Minibinder mutations against a nuclear transport factor 2 family protein

The target was a nuclear transport factor 2 family protein from Halieaceae.

Target sequence: MKPLDLEDRLDLHELAARYGDNIDDRDWQALDRIFTEDAIFEVVDLVRMEGLAEIKRYMHEEGRHPLAHLITNIHVAQDADGVRLRCRGVFPISAPGGGPGHRVFHGSYYDRVVKTSAGWRIKERTFSAARLPCGSPGS

Starting binder and initial reference: SDPYGLAGRTEEELAVLREYVRKVIKVRDAESADEEEAHAELREAAKEARKFFPLEELLLIYSGEADAAARSLRGYE

All structures and outcomes here were computational predictions, not laboratory measurements.

The binder mutant L55M/L59H/E65Y ranked far worse than the reference. H59 kept the leucine's contacts with target L46, F105 and F127, but put a polar ring among hydrophobic side chains. M55 traded target Y58 for V47, Y65 lost the salt bridge to target R103, and binder S63 lost its backbone hydrogen bond to target L132. Any of these changes could have contributed.

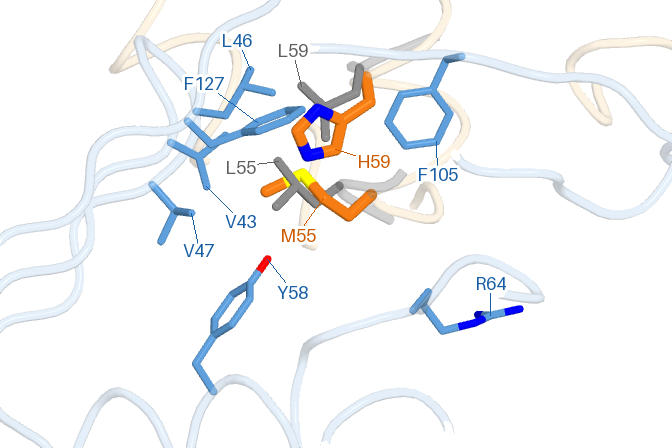
L59H and L55M near target L46, V47, Y58, F105 and F127, with old side chains gray, new ones orange and target residues blue. Here and below, any dashes link polar atoms that lie close in one sampled model; the description keeps to bonds found in a majority of the models.

With L58F, in helix 3, predicted affinity fell sharply. The leucine had only grazed target L46, whereas the phenylalanine rested against it. The added contact did not explain the drop, though the ring may have been too bulky for the site.

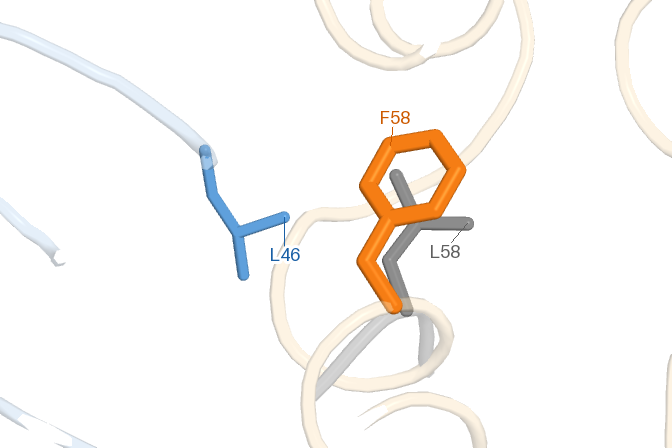
L58F beside target L46.

A46F, in helix 2, ranked far lower. The alanine had touched target L46, and the ring reached V47 as well. Despite gains nearby, binder R43 lost its salt bridge to target D45, and binder R50 lost its hold on target V47 and the L46 backbone. The larger side chain probably disturbed the close fit of this helix.

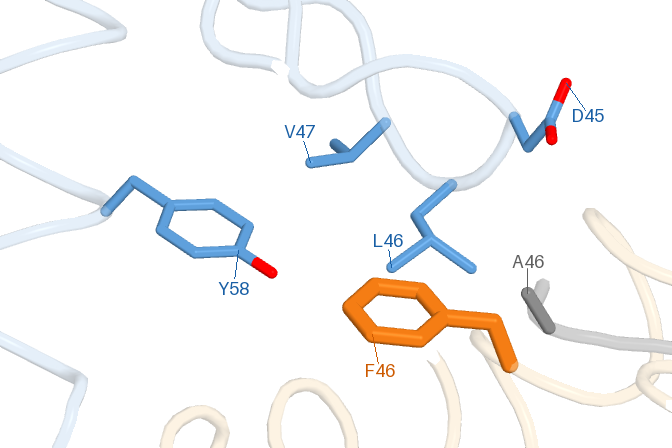
A46F with target D45, L46, V47 and Y58.

L42Y/R50K/S63A was much less likely to bind, by the model. In the reference, binder L42 lay against target D45, while binder R50 and S63 hydrogen-bonded to the target backbone at L46 and L132. The mutant could not be placed reliably, leaving the cause unresolved.

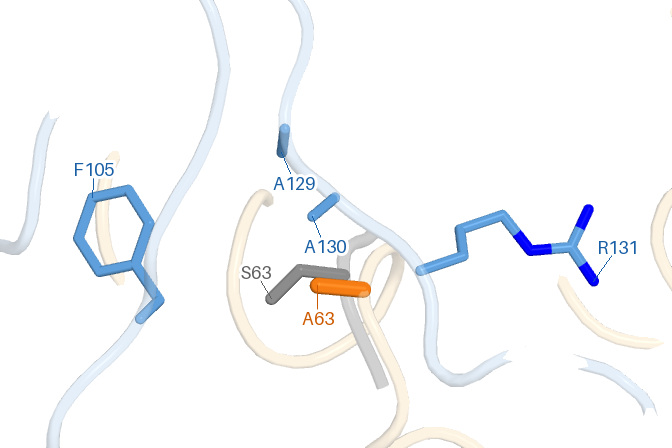
S63A near target F105, A129, A130 and R131.

L42S/L55E/S63A ranked about level with the reference and was not kept. The binder shifted, with S42 hydrogen-bonding to target D45 as binder H39 let go of it. E55 gave up the leucine's contacts with target L46 and Y58, and A63 lacked the backbone bond to target L132. New interactions, including a salt bridge from binder R43 to target E42, may have offset the losses.

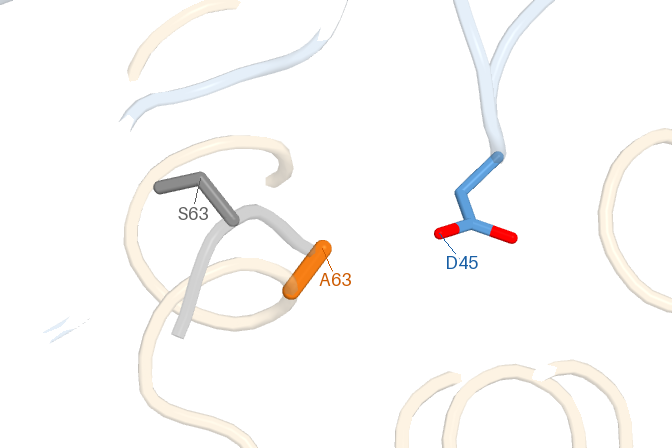
S63A near target D45, with the old binder laid onto the new pose.

Predicted affinity dropped steeply for R28K/A46R/F53V, and no dependable binding geometry emerged. Binder R28 and F53 had only brushed target L132 and R64, respectively. A long, charged arginine where alanine had met target L46 was a plausible cause, but it was not tested alone.

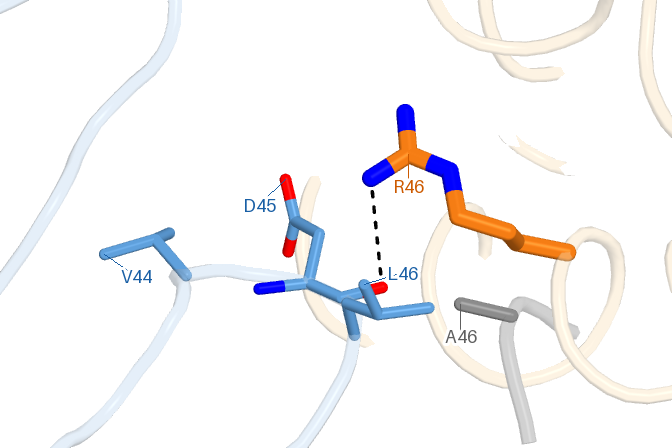
A46R beside target V44, D45 and L46.

The helix 3 mutant L55I/E56H/L58H ranked worse. I55 preserved the contacts with target L46 and Y58, while H56 stayed on target R64 but exchanged H65 and P66 for I93 and F105. H58 settled against target L46, and binder P3 lost its backbone hydrogen bond to target R103. The polar histidines may have suited their hydrophobic partners poorly.

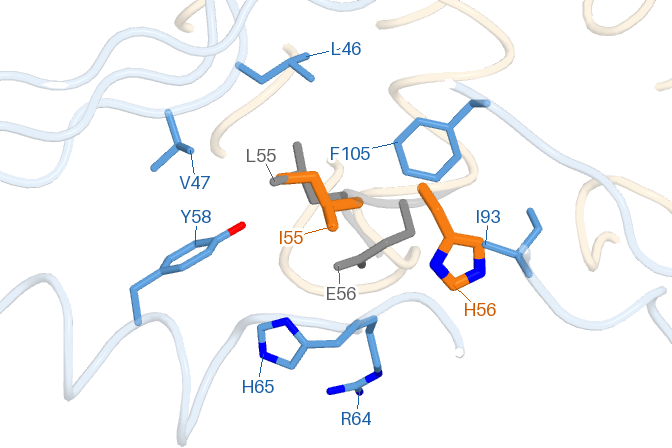
E56H and L55I among target L46, Y58, R64, H65, I93 and F105.

D29E left the ranking essentially unchanged, and the reference stood. Neither acidic side chain made lasting contact with the target from this helix 1 position. Binder E56 lost touch with target P66 at no evident cost.

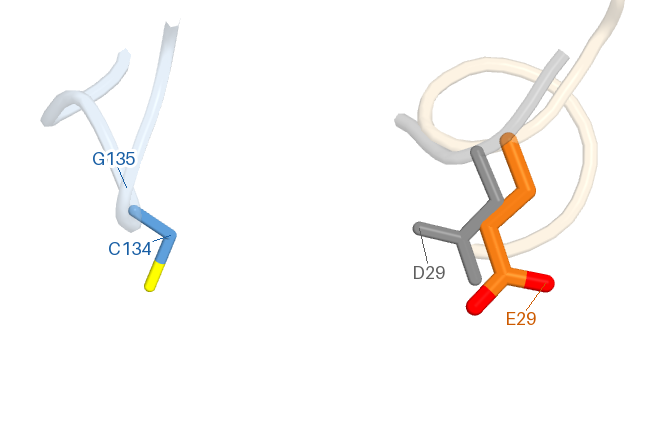
D29E with target C134 and G135.

A33E/F52Y/E57L ranked better and became the reference. Binder E57 had made no stable contact, but L57 lay against target P96, pairing a hydrophobic side chain with the proline ring. Binder positions 33 and 52 stayed off the interface, and binder E56 lost contact with target H65 and P66. The leucine offered the most visible explanation, although its effect was not isolated.

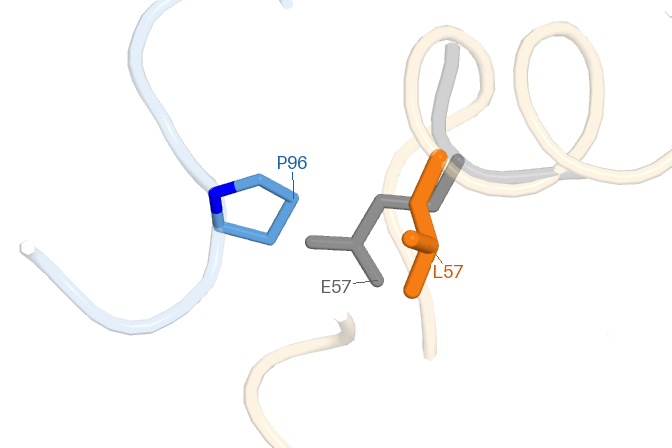
E57L beside target P96.

P3E/L55M/E65S ranked lower than this new reference. E3 formed a salt bridge with target R103 in place of the proline's backbone hydrogen bond, while S65 lost the glutamate's bridge to that same arginine. M55 again swapped target Y58 for V47, and the bridge from binder R43 to target D45 disappeared. The new charge pair apparently could not make up for the rest.

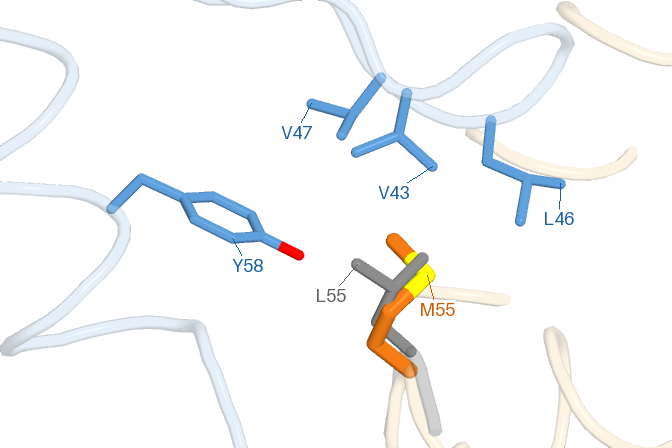
L55M among target V43, L46, V47 and Y58.

R43K made little difference to predicted affinity and was not adopted. The lysine still lay against target D45 but lacked the arginine's salt bridge, which suggested that this bridge alone was dispensable.

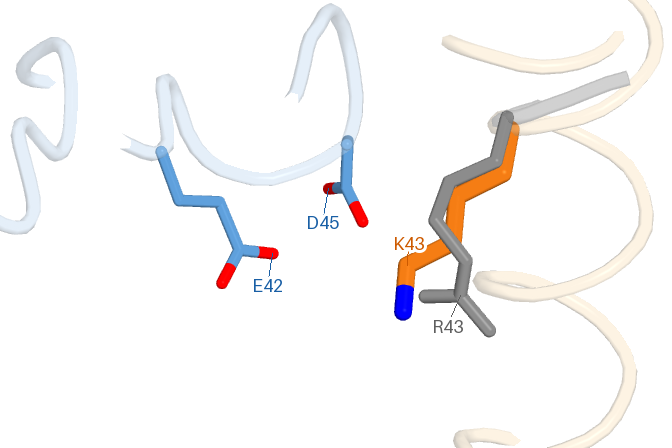
R43K near target E42 and D45.

By the model, A46P was far less likely to bind. The alanine had sat against target L46, but the mutant had no trustworthy placement. Proline lacks the backbone amide hydrogen that a helix relies on, so it may have distorted helix 2.

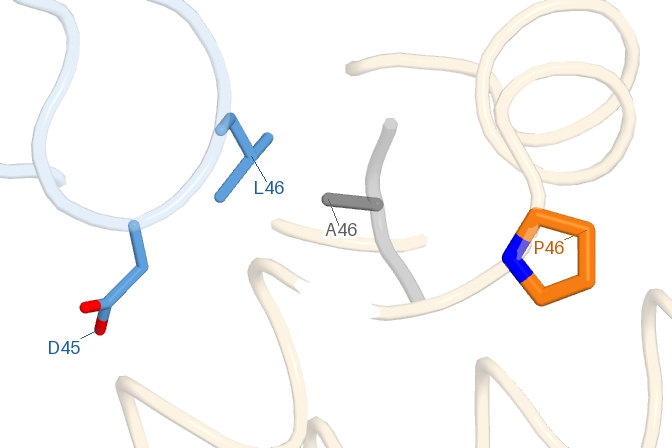
A46P near target D45 and L46, with the mutant laid onto the earlier design's pose.

Predicted affinity rose with E56I, which was carried into the reference. The glutamate had by then contacted only target I93, whereas the isoleucine also reached R64, H65 and P66. A branched hydrophobic side chain probably fitted the nonpolar parts of this target loop better than a carboxylate did.

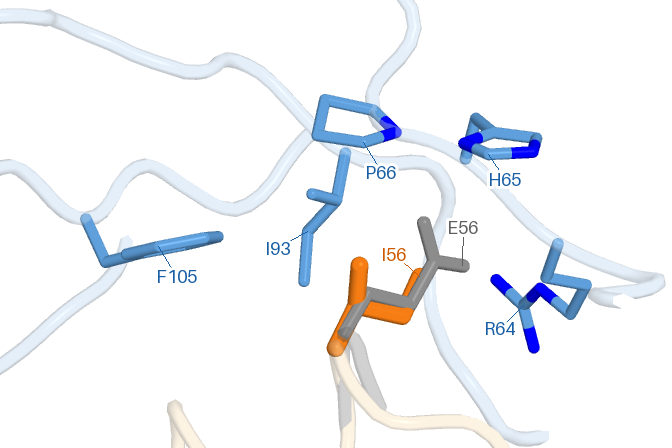
E56I with target R64, H65, P66, I93 and F105.

E13A ranked far worse. Binder E13, in helix 1, had no persistent contact with the target, and the mutant's position was uncertain. Contacts did not explain the result, though an effect on the binder's own fold was possible.

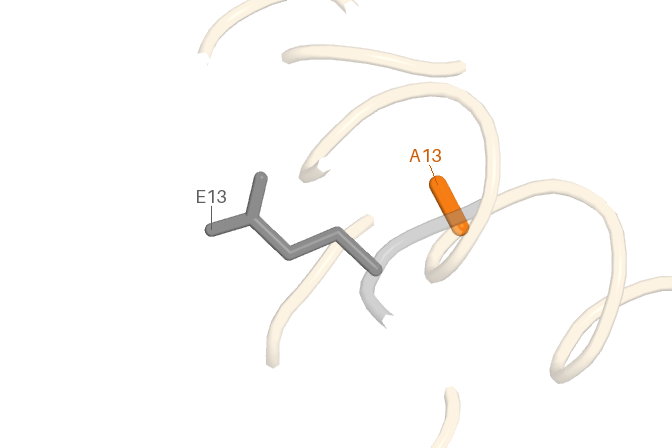
E13A laid onto the earlier design's pose, with no target residue close enough to draw.

Y20F/K23R/R71E ranked about the same as the reference and was set aside. F20 touched target L46 as the tyrosine had, and binder positions 23 and 71 remained off the interface. Binder Y62 gained contact with target L46, while binder D2 lost a backbone hydrogen bond to target G97.

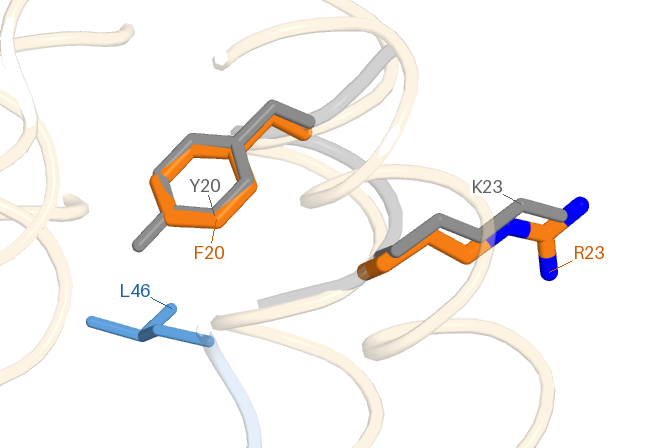
Y20F and K23R with target L46.

T10S/Y20F/G75R ranked higher and took over as the reference. F20 again kept the contact with target L46, and binder positions 10 and 75 engaged the target neither before nor after. The contacts gave no clear reason for the gain. Since Y20F had also appeared in a neutral mutant, it could not be credited alone.

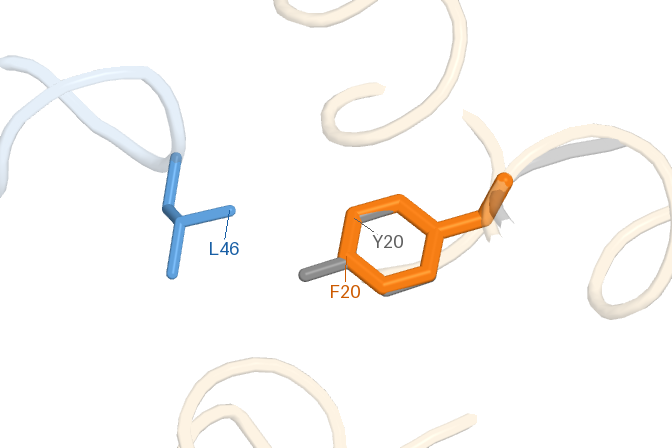
Y20F beside target L46.

For P3E/R18M/L57F, predicted affinity held roughly steady, so the reference stayed. E3 lost the backbone hydrogen bond to target R103 and only skimmed that region. F57 reached target R64 as well as P96, binder L60 picked up target I93, and binder position 18 stayed out of contact. Gains and losses may have cancelled.

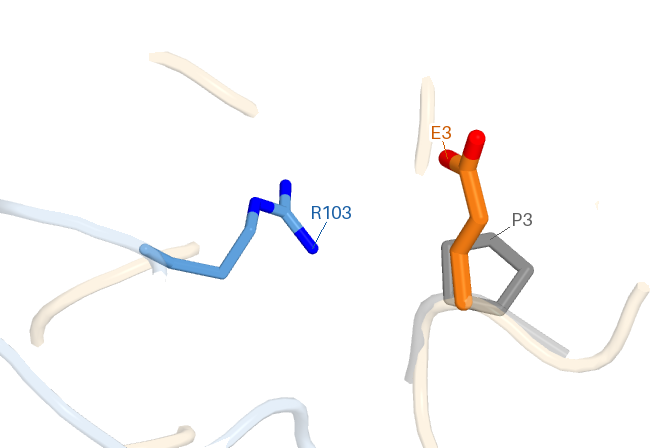
P3E near target R103.

P54Y ranked worse. The loop proline had touched only target R64, while the tyrosine also reached L46, Y58 and G63 and hydrogen-bonded to Y58. The binder shifted, however, and although its R50 gained a salt bridge to target E62, its F20 and L55 left target L46 and its R43 lost the bridge to target D45. The new contacts seemed to come at the expense of established ones.

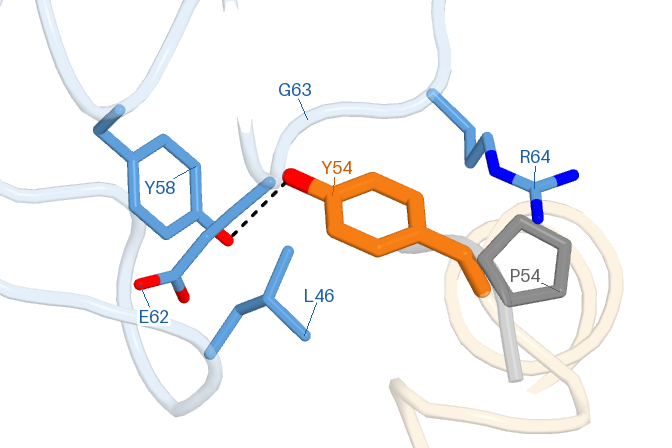
P54Y among target L46, Y58, E62, G63 and R64.

The best design carried T10S/Y20F/A33E/F52Y/E56I/E57L/G75R. It ranked far better than the start, and its interface was predicted with confidence.

Final sequence: SDPYGLAGRSEEELAVLREFVRKVIKVRDAESEDEEEAHAELREAAKEARKYFPLILLLLIYSGEADAAARSLRRYE

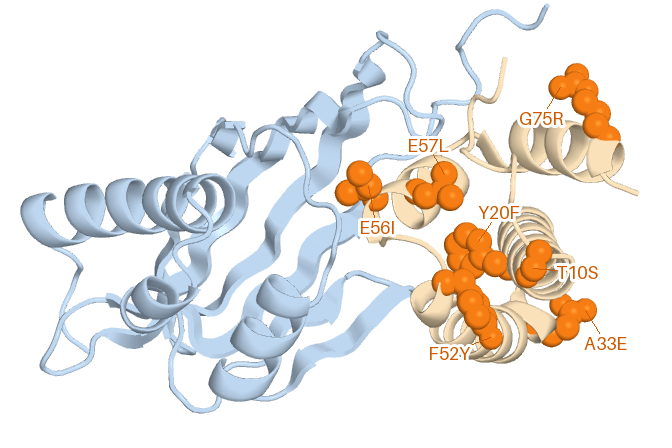
The whole final complex, with the target pale blue, the binder pale orange and side chains that differ from the start as orange spheres.

The predictions favored a hydrophobic surround for target L46, supplied by binder F20, A46, L55, L59 and Y62, with L59 also reaching target F105 and F127. Next to it, target D45 was held by binder H39, L42, R43 and Y62, largely through polar groups. Binder R50 and S63 hydrogen-bonded to the target backbone, and binder E65 and the P3 backbone engaged target R103. Some of these contacts were negotiable, since lysine served at position 43, and one shifted mutant did without the L55 and S63 interactions.

The clearest preference was for hydrophobic isoleucine at binder position 56, against target R64, H65, P66 and I93. Leucine at binder position 57, against target P96, had support only in combination. The predictions also favored keeping alanine at binder position 46, proline at 54, leucine at 58 and glutamate at 13, even though E13 lay off the interface. The changes to avoid were proline at 46 and large aromatic rings at 46, 54 or 58, where each ring tried touched more of the target yet ranked lower.